# Designing a Minibinder Against Sigma-70

Let's begin with a tyrosine. It sits on a target helix beside a phenylalanine, with leucines nearby and an acidic loop off to one side. The target is RNA polymerase subunit sigma-70 from Paenibacillus, a protein that directs the polymerase to promoters.

Here is the target: MTPAQLTIAAQKGDAEAFAALMEMHQSRLYRIAYAYLHNEGDALEAIQETTFRAYRKLQKLKEPSYFATWVIRILLNYCADERKRKSRFSHVTEIHEPSGWDRPEDPDLAAAVTGLDRNCKQIIILSYFEGFSLTEVADILEIPTGTVKSRLHRALGQLRDQLETKGDASS

And here is our 64-residue starting binder: MKEQVEAVVRAAEEFAGNPRNRRLKDYLIEVRDAADLADPADDFRVRYSLFQLALYVDILRHGQ

Predicted complex (target, then binder):
Amino acid sequence: MTPAQLTIAAQKGDAEAFAALMEMHQSRLYRIAYAYLHNEGDALEAIQETTFRAYRKLQKLKEPSYFATWVIRILLNYCADERKRKSRFSHVTEIHEPSGWDRPEDPDLAAAVTGLDRNCKQIIILSYFEGFSLTEVADILEIPTGTVKSRLHRALGQLRDQLETKGDASS
Amino acid sequence: MKEQVEAVVRAAEEFAGNPRNRRLKDYLIEVRDAADLADPADDFRVRYSLFQLALYVDILRHGQ
Repeated sequence: MTPAQLTIAAQKGDAEAFAALMEMHQSRLYRIAYAYLHNEGDALEAIQETTFRAYRKLQKLKEPSYFATWVIRILLNYCADERKRKSRFSHVTEIHEPSGWDRPEDPDLAAAVTGLDRNCKQIIILSYFEGFSLTEVADILEIPTGTVKSRLHRALGQLRDQLETKGDASS
Repeated sequence: MKEQVEAVVRAAEEFAGNPRNRRLKDYLIEVRDAADLADPADDFRVRYSLFQLALYVDILRHGQ
């Protein structure tokens, strides 16, 4: 059965077809969630919530062949919301002693990515961590390819500014 | 996967002569270590190390 045929069957109420679809994408969804959330437990929770949301929204998917891009978008929306919720707690933690705030050690580049705004973070993760082409990223995010290019340009600039503050990445 | 590793490492060579690129050596080591040790069926460690190197190289190019 093709992924599109499984999607059609799942839309008709075939629970085994839906389970097969989610199993097919589980490893990729985990990698994306982990890259976004930087926590295994949070990534597993993101997969569980993505599965629930996909099941509830499956009838809204008009093109069955787009299931993969569609479910990734559901995951990314969850991860962005969860990261926003957690950033409120991290902000409170940053009120602590300033011994490590932004100067003493260069952050890992992957950690710097977690500080990007939602739109830039999604582009970096899909482009570099999963290796999607700019066209594939555009399909996943439902935005024009030109918007993907401009957001990527901005994301690289933000990351470069962080590295220049630490004296790295100077040309 | 080895072909992907070589492509990113080759792109990184453009910047290897500049000591101001402080993370480059460490990221290159991480990629090569991950590529040598990774189970071909489980490529997470390789993807993570490649992510850092590829992104670092493009950040360096962006500032040019």

Every structure and outcome we'll see is a computer's prediction rather than a measurement. That tyrosine is the target's Y128, and the binder faces it with its third helix. Each round edits the binder and is judged against the current lead, the best design so far.

## Round 1: R22K, L55N, Y56M

On the binder's second helix, R22 grazes the target's tail. On the third, L55 nestles among the target's L109, I124, Y128 and L159, while Y56 touches L163 and hydrogen-bonds to D168.

The calculation strongly disfavors the trio, and no reliable binding arrangement emerges. A polar asparagine in a greasy patch is a plausible culprit, but we can't separate the edits.

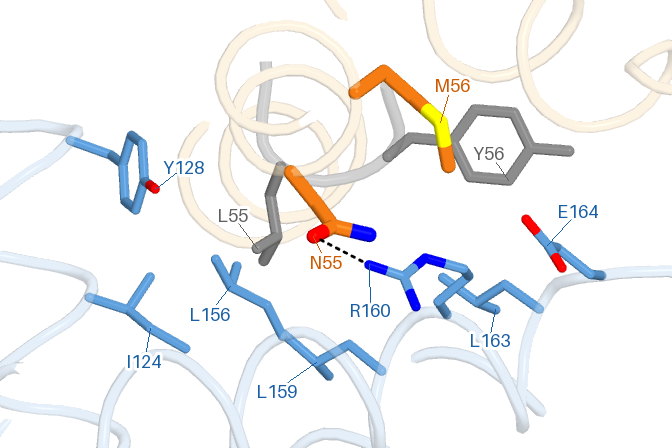
L55N and Y56M near the target's I124, Y128, L159 and L163, with old side chains gray, new ones orange and target residues blue. These views use one predicted model apiece and draw its polar contacts as dashes; the description keeps to bonds found in a majority of the models.

## Round 2: F44L

The binder's F44, early in the third helix, rests against the target's R31, Y34 and F129.

The calculation is essentially indifferent to leucine, so the lead stays. L44 keeps those neighbors and adds Y30, suggesting that a nonpolar side chain can serve here without a ring.

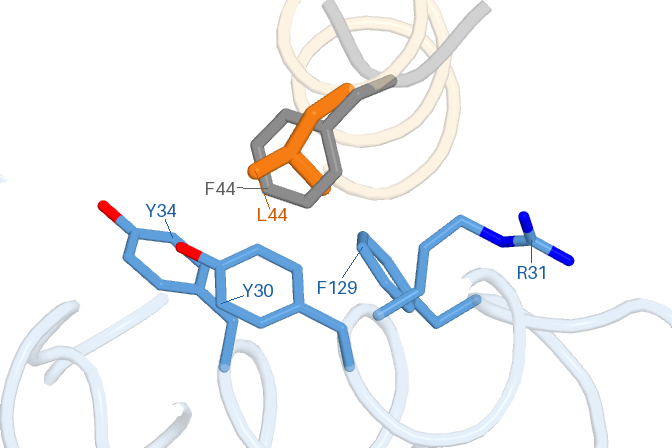
F44L with the target's Y30, R31, Y34 and F129.

## Round 3: F51A

Two turns along, we trim the binder's F51, which meets the target's I124, Y128 and F129.

This is predicted to stabilize the complex greatly, and it becomes the current lead. A51 touches only F129. The binder's Q52 and L55 now reach that ring too, while F44 leaves it. Perhaps the bulky phenylalanine was keeping the helix from settling.

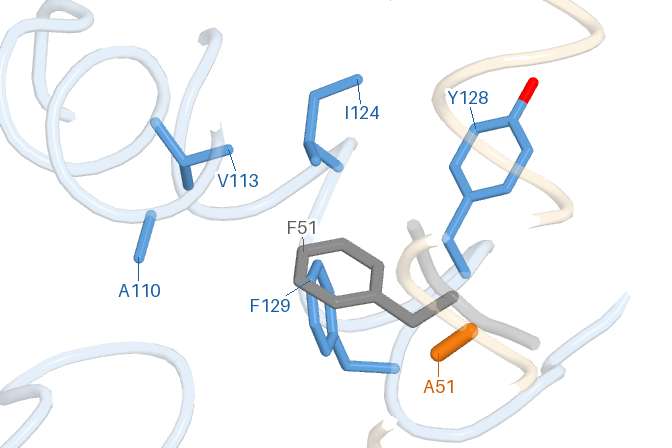
F51A with the target's I124, Y128 and F129.

## Round 4: Y27R

From the binder's second helix, Y27 leans on the target's L109 and hydrogen-bonds to its backbone.

Arginine is heavily disfavored by the calculation. The binder shifts, R27 finds no lasting partner, and the binder's R23 loses its close contact with the target's D106. Apparently nothing here makes up for the tyrosine's hold.

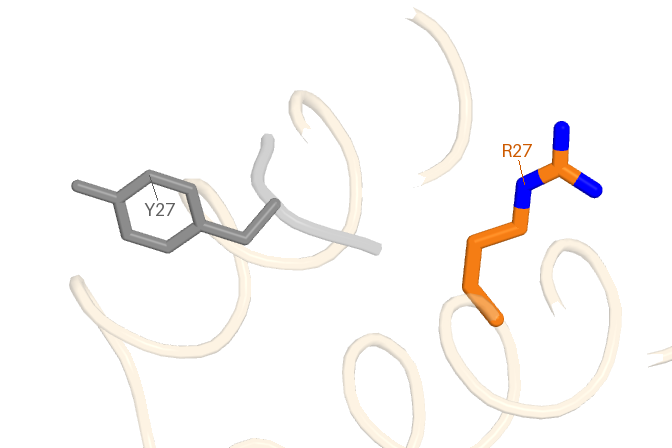
Y27R, with the old binder overlaid on the new pose and no target residue near enough to draw.

## Round 5: R61K

The binder's R61, near the end of the third helix, has no consistent contact with the target.

Lysine is predicted to destabilize the complex severely. It has no partner either, yet far away the binder's F44 loses the target's Y30 and Y34, and the binder's R47 loses the target's R31. Local contacts don't explain this.

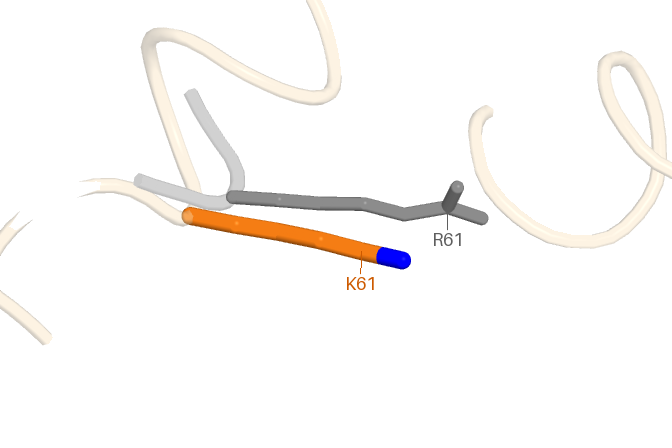
R61K, with no target residue near enough to draw.

## Round 6: Q52E

Next we put a negative charge on the binder's Q52, which lies against the target's F129.

The calculation disfavors the edit. E52 keeps F129 and adds L109, while the binder's R23 again slips from the target's D106. Placing a charge beside nonpolar groups may be costly in this arrangement.

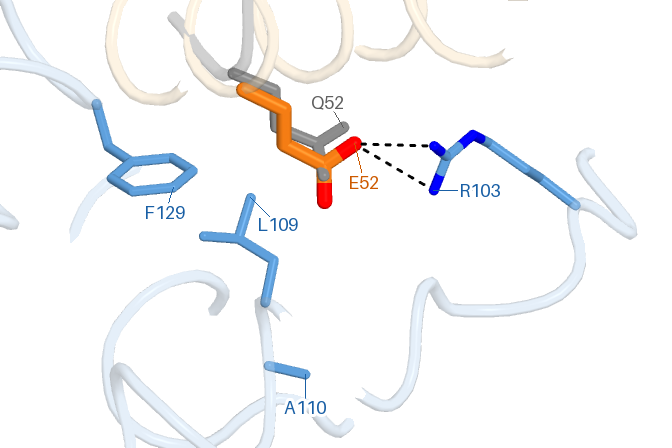
Q52E with the target's R103, L109, A110 and F129.

## Round 7: L55M

Back to the binder's L55, now surrounded by the target's L109, I124, Y128, F129 and L159.

With methionine, the prediction is a sharply destabilized complex. M55 gains V113 but gives up I124 and L159, and the binder's Q52 and I59 each lose a contact. Both side chains are greasy, so leucine's branched shape probably matters.

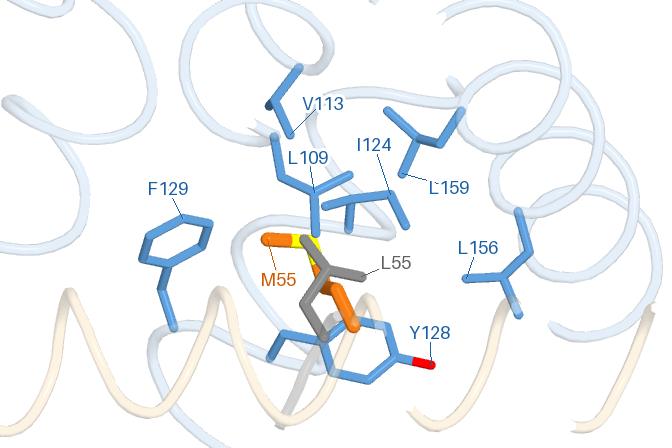
L55M with the target's L109, V113, I124, Y128, F129 and L159.

## Round 8: A16P, Y27R, D43L

Neither the binder's A16, in a loop, nor its D43, on the third helix, touches the target steadily. Y27 still holds the target's L109.

Together, the edits are strongly favored by the calculation, and all three enter the current lead. The binder repositions. Its R27 forms a salt bridge with the target's E105, its R20 forms one with D106, and its D58 reaches L156. Its R23 loses close contact with D106.

Remember that Y27R alone was disfavored on this same lead. P16, L43 or both must change the picture, perhaps by adjusting the binder's own structure, since neither makes a steady contact.

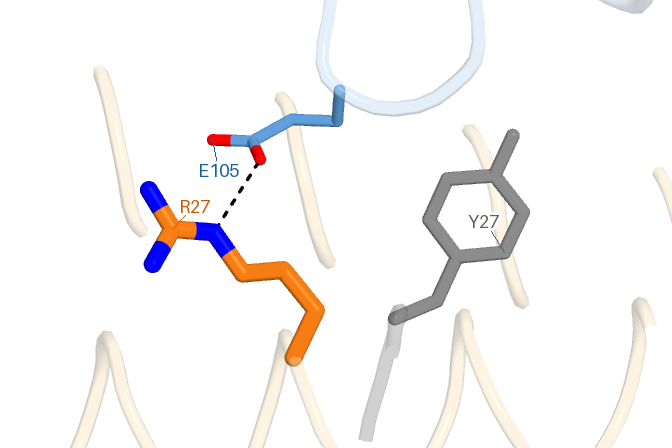
Y27R with the target's E105, the old binder overlaid on the new pose.

## Round 9: F44D

The binder's F44 now lies across the target's Y30, R31 and Y34.

Aspartate is predicted to destabilize the complex. It forms a salt bridge with R31, but both tyrosine contacts go, and the binder's Y48 loses Y34 as well. An exposed charge pair seems poor payment for that nonpolar packing.

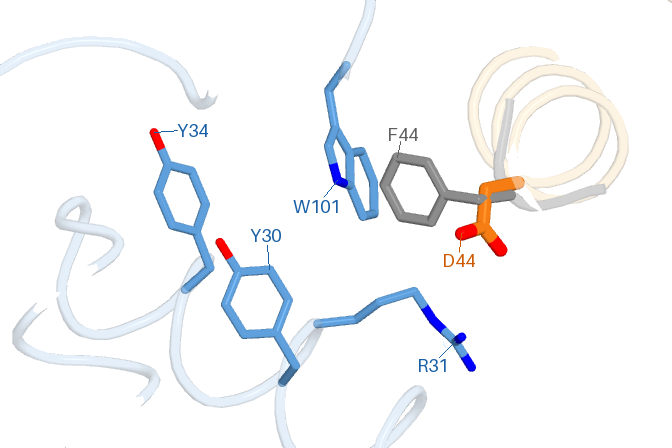
F44D with the target's Y30, R31 and Y34.

## Round 10: R20M, R27N, I59F

The binder's R20 and R27 pair with the target's D106 and E105. On its third helix, I59 touches the target's L159 and R160.

This set is deeply disfavored by the calculation. M20 and F59 both reach the target's L163, N27 only skims P104, and the binder's D58 loses L156. Removing the salt bridges could account for the result, though the larger F59 may share the blame.

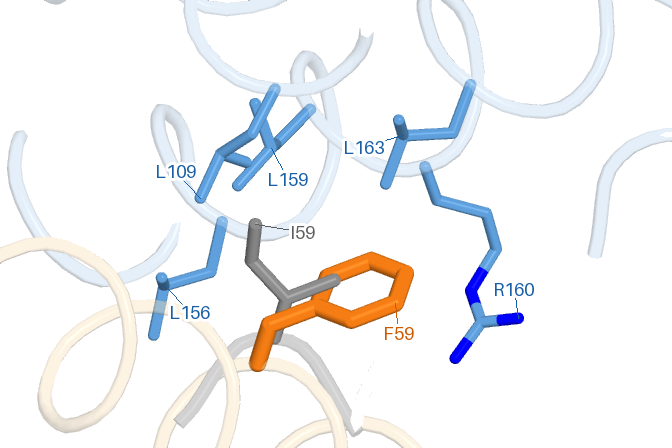
I59F with the target's L159, R160 and L163.

## Round 11: L53F

The binder's L53 belongs to the third helix but makes no regular contact with the target.

Phenylalanine leaves predicted stability about where it was, and we keep the lead. F53 also stays out of the interface, which probably explains the tolerance. Elsewhere, the binder's Y48 gains the target's P104 and its D58 loses L156.

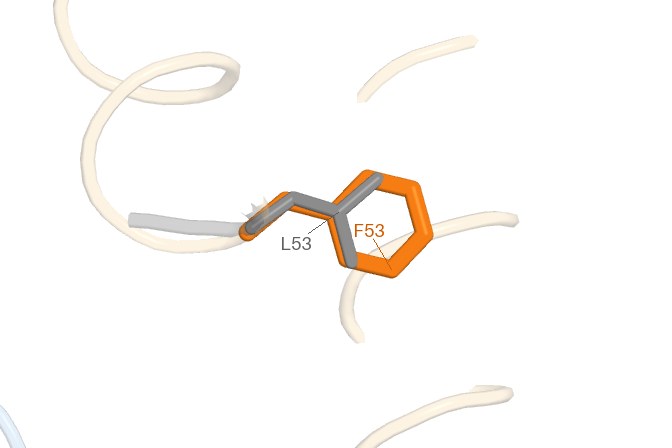
L53F, with no target residue near enough to draw.

## Round 12: A51F

Now we restore phenylalanine at the binder's A51, which touches only the target's F129.

The calculation disfavors the reversal. F51 recovers I124 and Y128, but the binder's Y48 trades the target's Y34 for P104. Alanine is thus preferred in two backgrounds, supporting the idea that this spot has little room.

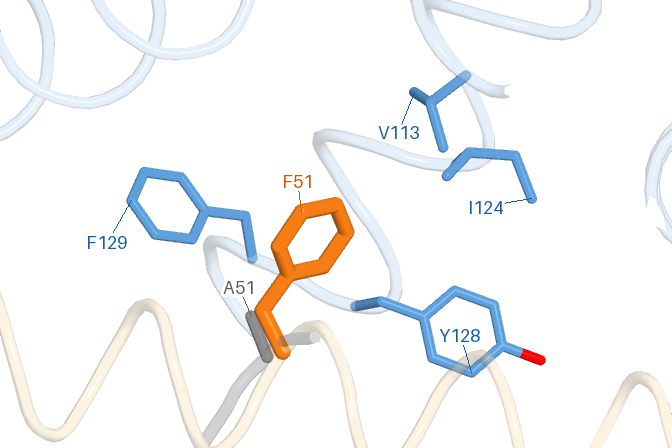
A51F with the target's I124, Y128 and F129.

## Round 13: L55F

We also try phenylalanine at the binder's L55, which contacts the target's L109, I124, Y128 and L159.

The edit is predicted to destabilize the complex. F55 keeps those partners and adds V113, F129 and L156, but the binder's R47 and D58 lose the target's R31 and L156, respectively. The ring may fill its pocket at the expense of the helix's overall fit.

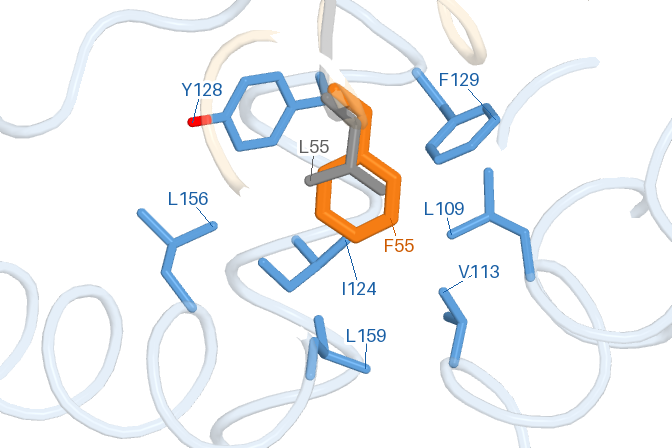
L55F with the target's L109, V113, I124, Y128, F129, L156 and L159.

## Round 14: Y56R

Next door, the binder's Y56 rests on the target's L163.

Arginine is disfavored by the calculation, although it keeps L163, adds L109 and forms salt bridges with D106 and D168. The contacts offer no clear explanation. Possibly a flat ring covers the leucine better than a flexible, charged chain.

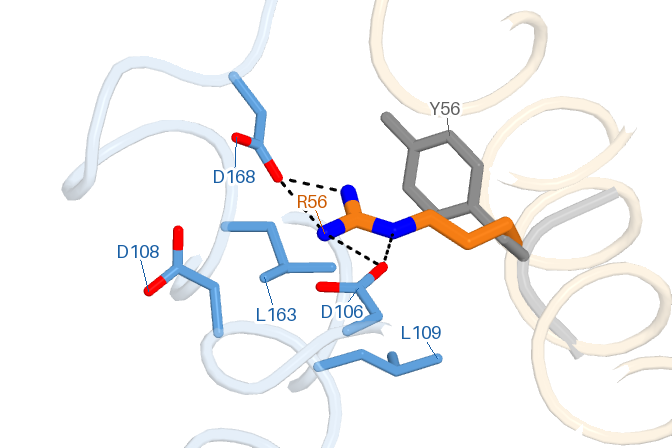
Y56R with the target's D106, L109, L163 and D168.

## Round 15: Q52E

We revisit the binder's Q52, which now touches the target's D106, L109 and F129 and hydrogen-bonds to the backbone of D106.

This time glutamate is predicted to stabilize the complex, and it joins the current lead. E52 exchanges D106 for E105, while the binder's Y48 gains the target's P104 and a hydrogen bond to H38. Since E52 forms no salt bridge with the target, the benefit may be indirect. The contrast with round 6 presumably reflects the repositioning in round 8.

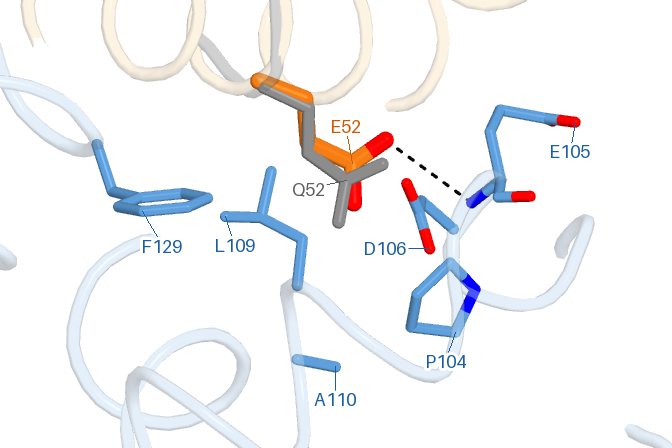
Q52E with the target's E105, D106, L109 and F129.

## Round 16: R20Y, R27M, E52M

The binder's R20 pairs with the target's D106 and D108, its R27 brushes E105, and its E52 meets E105, L109 and F129.

Replacing all three charges is predicted to destabilize the complex badly. The binder moves, Y20 and M27 find no stable partners, and M52 sits against the target's L109, A110 and F129. As in round 10, the acidic patch loses its arginines, a likely but unisolated cause.

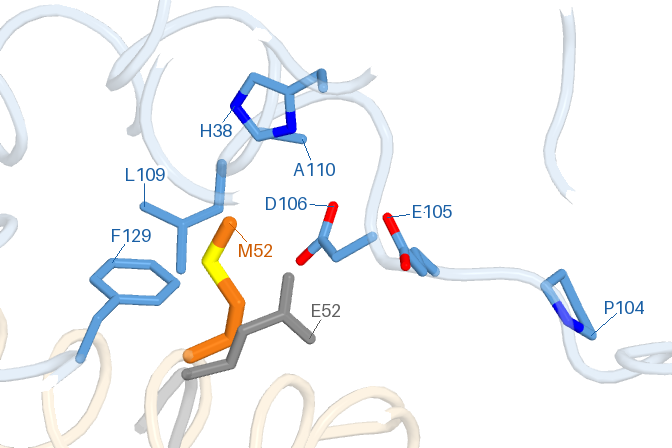
E52M with the target's E105, L109, A110 and F129.

## Round 17: F44Y

Here we add just a hydroxyl to the binder's F44, still against the target's Y30, R31 and Y34.

The calculation disfavors it by a wide margin. Y44 touches the target's S27 and R31, abandoning both tyrosines. Alongside the leucine and aspartate results, this suggests the patch prefers a wholly nonpolar partner.

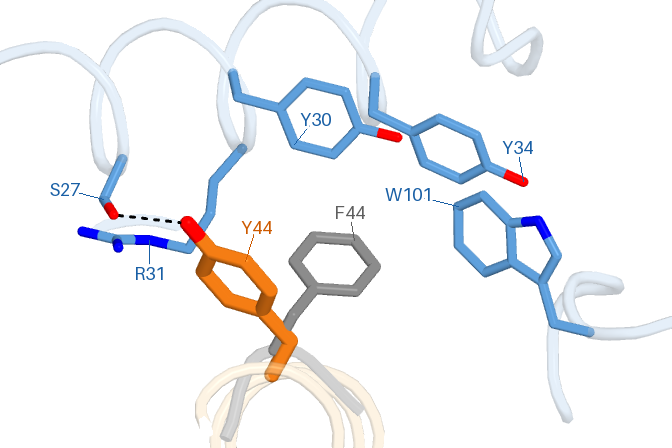
F44Y with the target's S27, Y30, R31 and Y34.

## Round 18: I59E

The binder's I59 lies against the target's L159 and R160.

Glutamate is predicted to be highly destabilizing, and the binder can no longer be placed with confidence. Although R160 offers an opposite charge, the position probably needs hydrocarbon to cover L159.

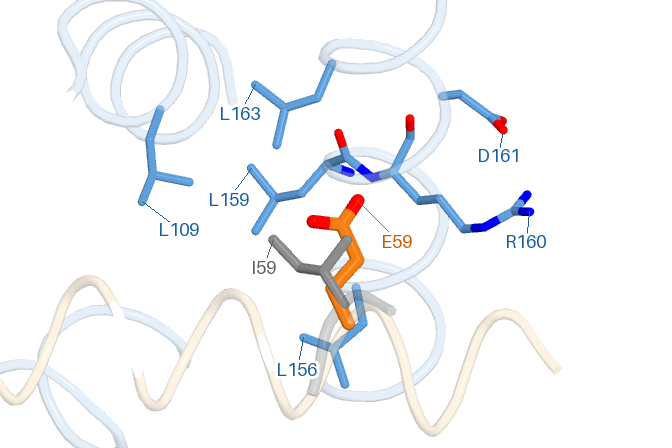
I59E overlaid on the earlier design's pose, with the target's L159, R160 and L163.

## Round 19: R45K, Y48W, L55I

On the binder's third helix, R45 has no steady partner. Y48 touches the target's Y34, A35, P104 and F129 and hydrogen-bonds to H38, while L55 occupies its usual pocket.

The combination is strongly disfavored by the calculation. K45 pairs with the target's D102, but W48 loses P104 and the hydrogen bond, and I55 retains only Y128 and F129. Either loss could be responsible.

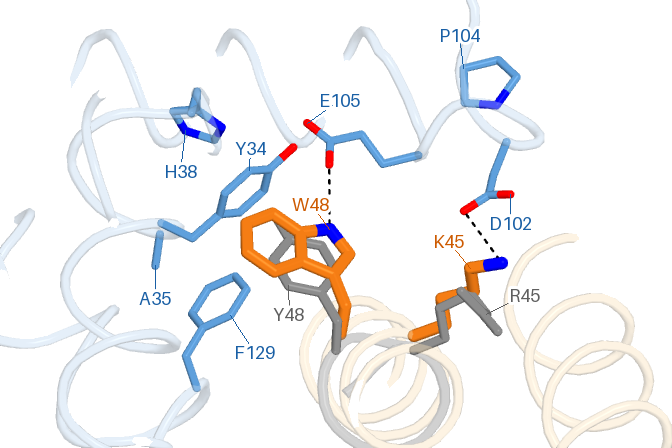
Y48W and R45K with the target's Y34, H38, D102, P104 and F129.

## What this target wants

The best design comes from round 15 and carries A16P, Y27R, D43L, F51A and Q52E. The calculation strongly favors it over the start and models its interface confidently.

Its sequence is: MKEQVEAVVRAAEEFPGNPRNRRLKDRLIEVRDAADLADPADLFRVRYSLAELALYVDILRHGQ

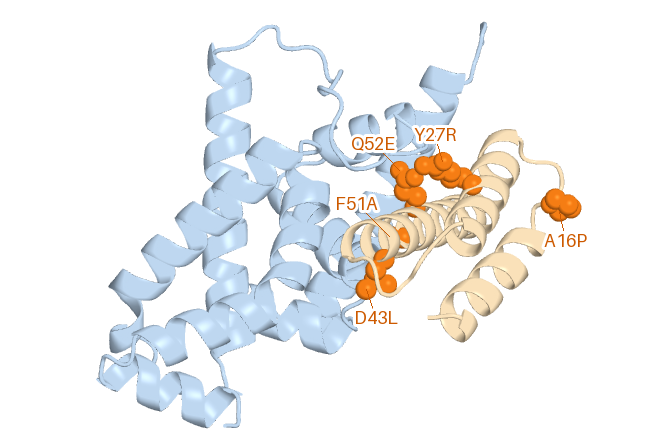
The final complex, with the target pale blue, the binder pale orange and side chains that differ from the start as orange spheres.

The predictions favor a helix with well-fitted nonpolar side chains. On the binder, that means leucine at 55 beside the target's Y128, isoleucine at 59 against L159, and a small alanine at 51 against F129. Binder position 44 suits phenylalanine or leucine, and 56 suits tyrosine over arginine.

Around that core, the binder's Y48 and D58 hydrogen-bond to the target's H38 and Y128, its H62 rests by H153, and its R20 and R23 pair with the acidic patch around D106. None of these is tested alone. The binder's R27 is favored only alongside P16 and L43, and its E52 only after those edits.

The predictions argue against polar groups at binder positions 44 and 59, a ring at 51, reshaping L55, and even swapping R61 for lysine. Extra contacts and salt bridges are no guarantee: the calculation appears to reward the fit of the whole helix.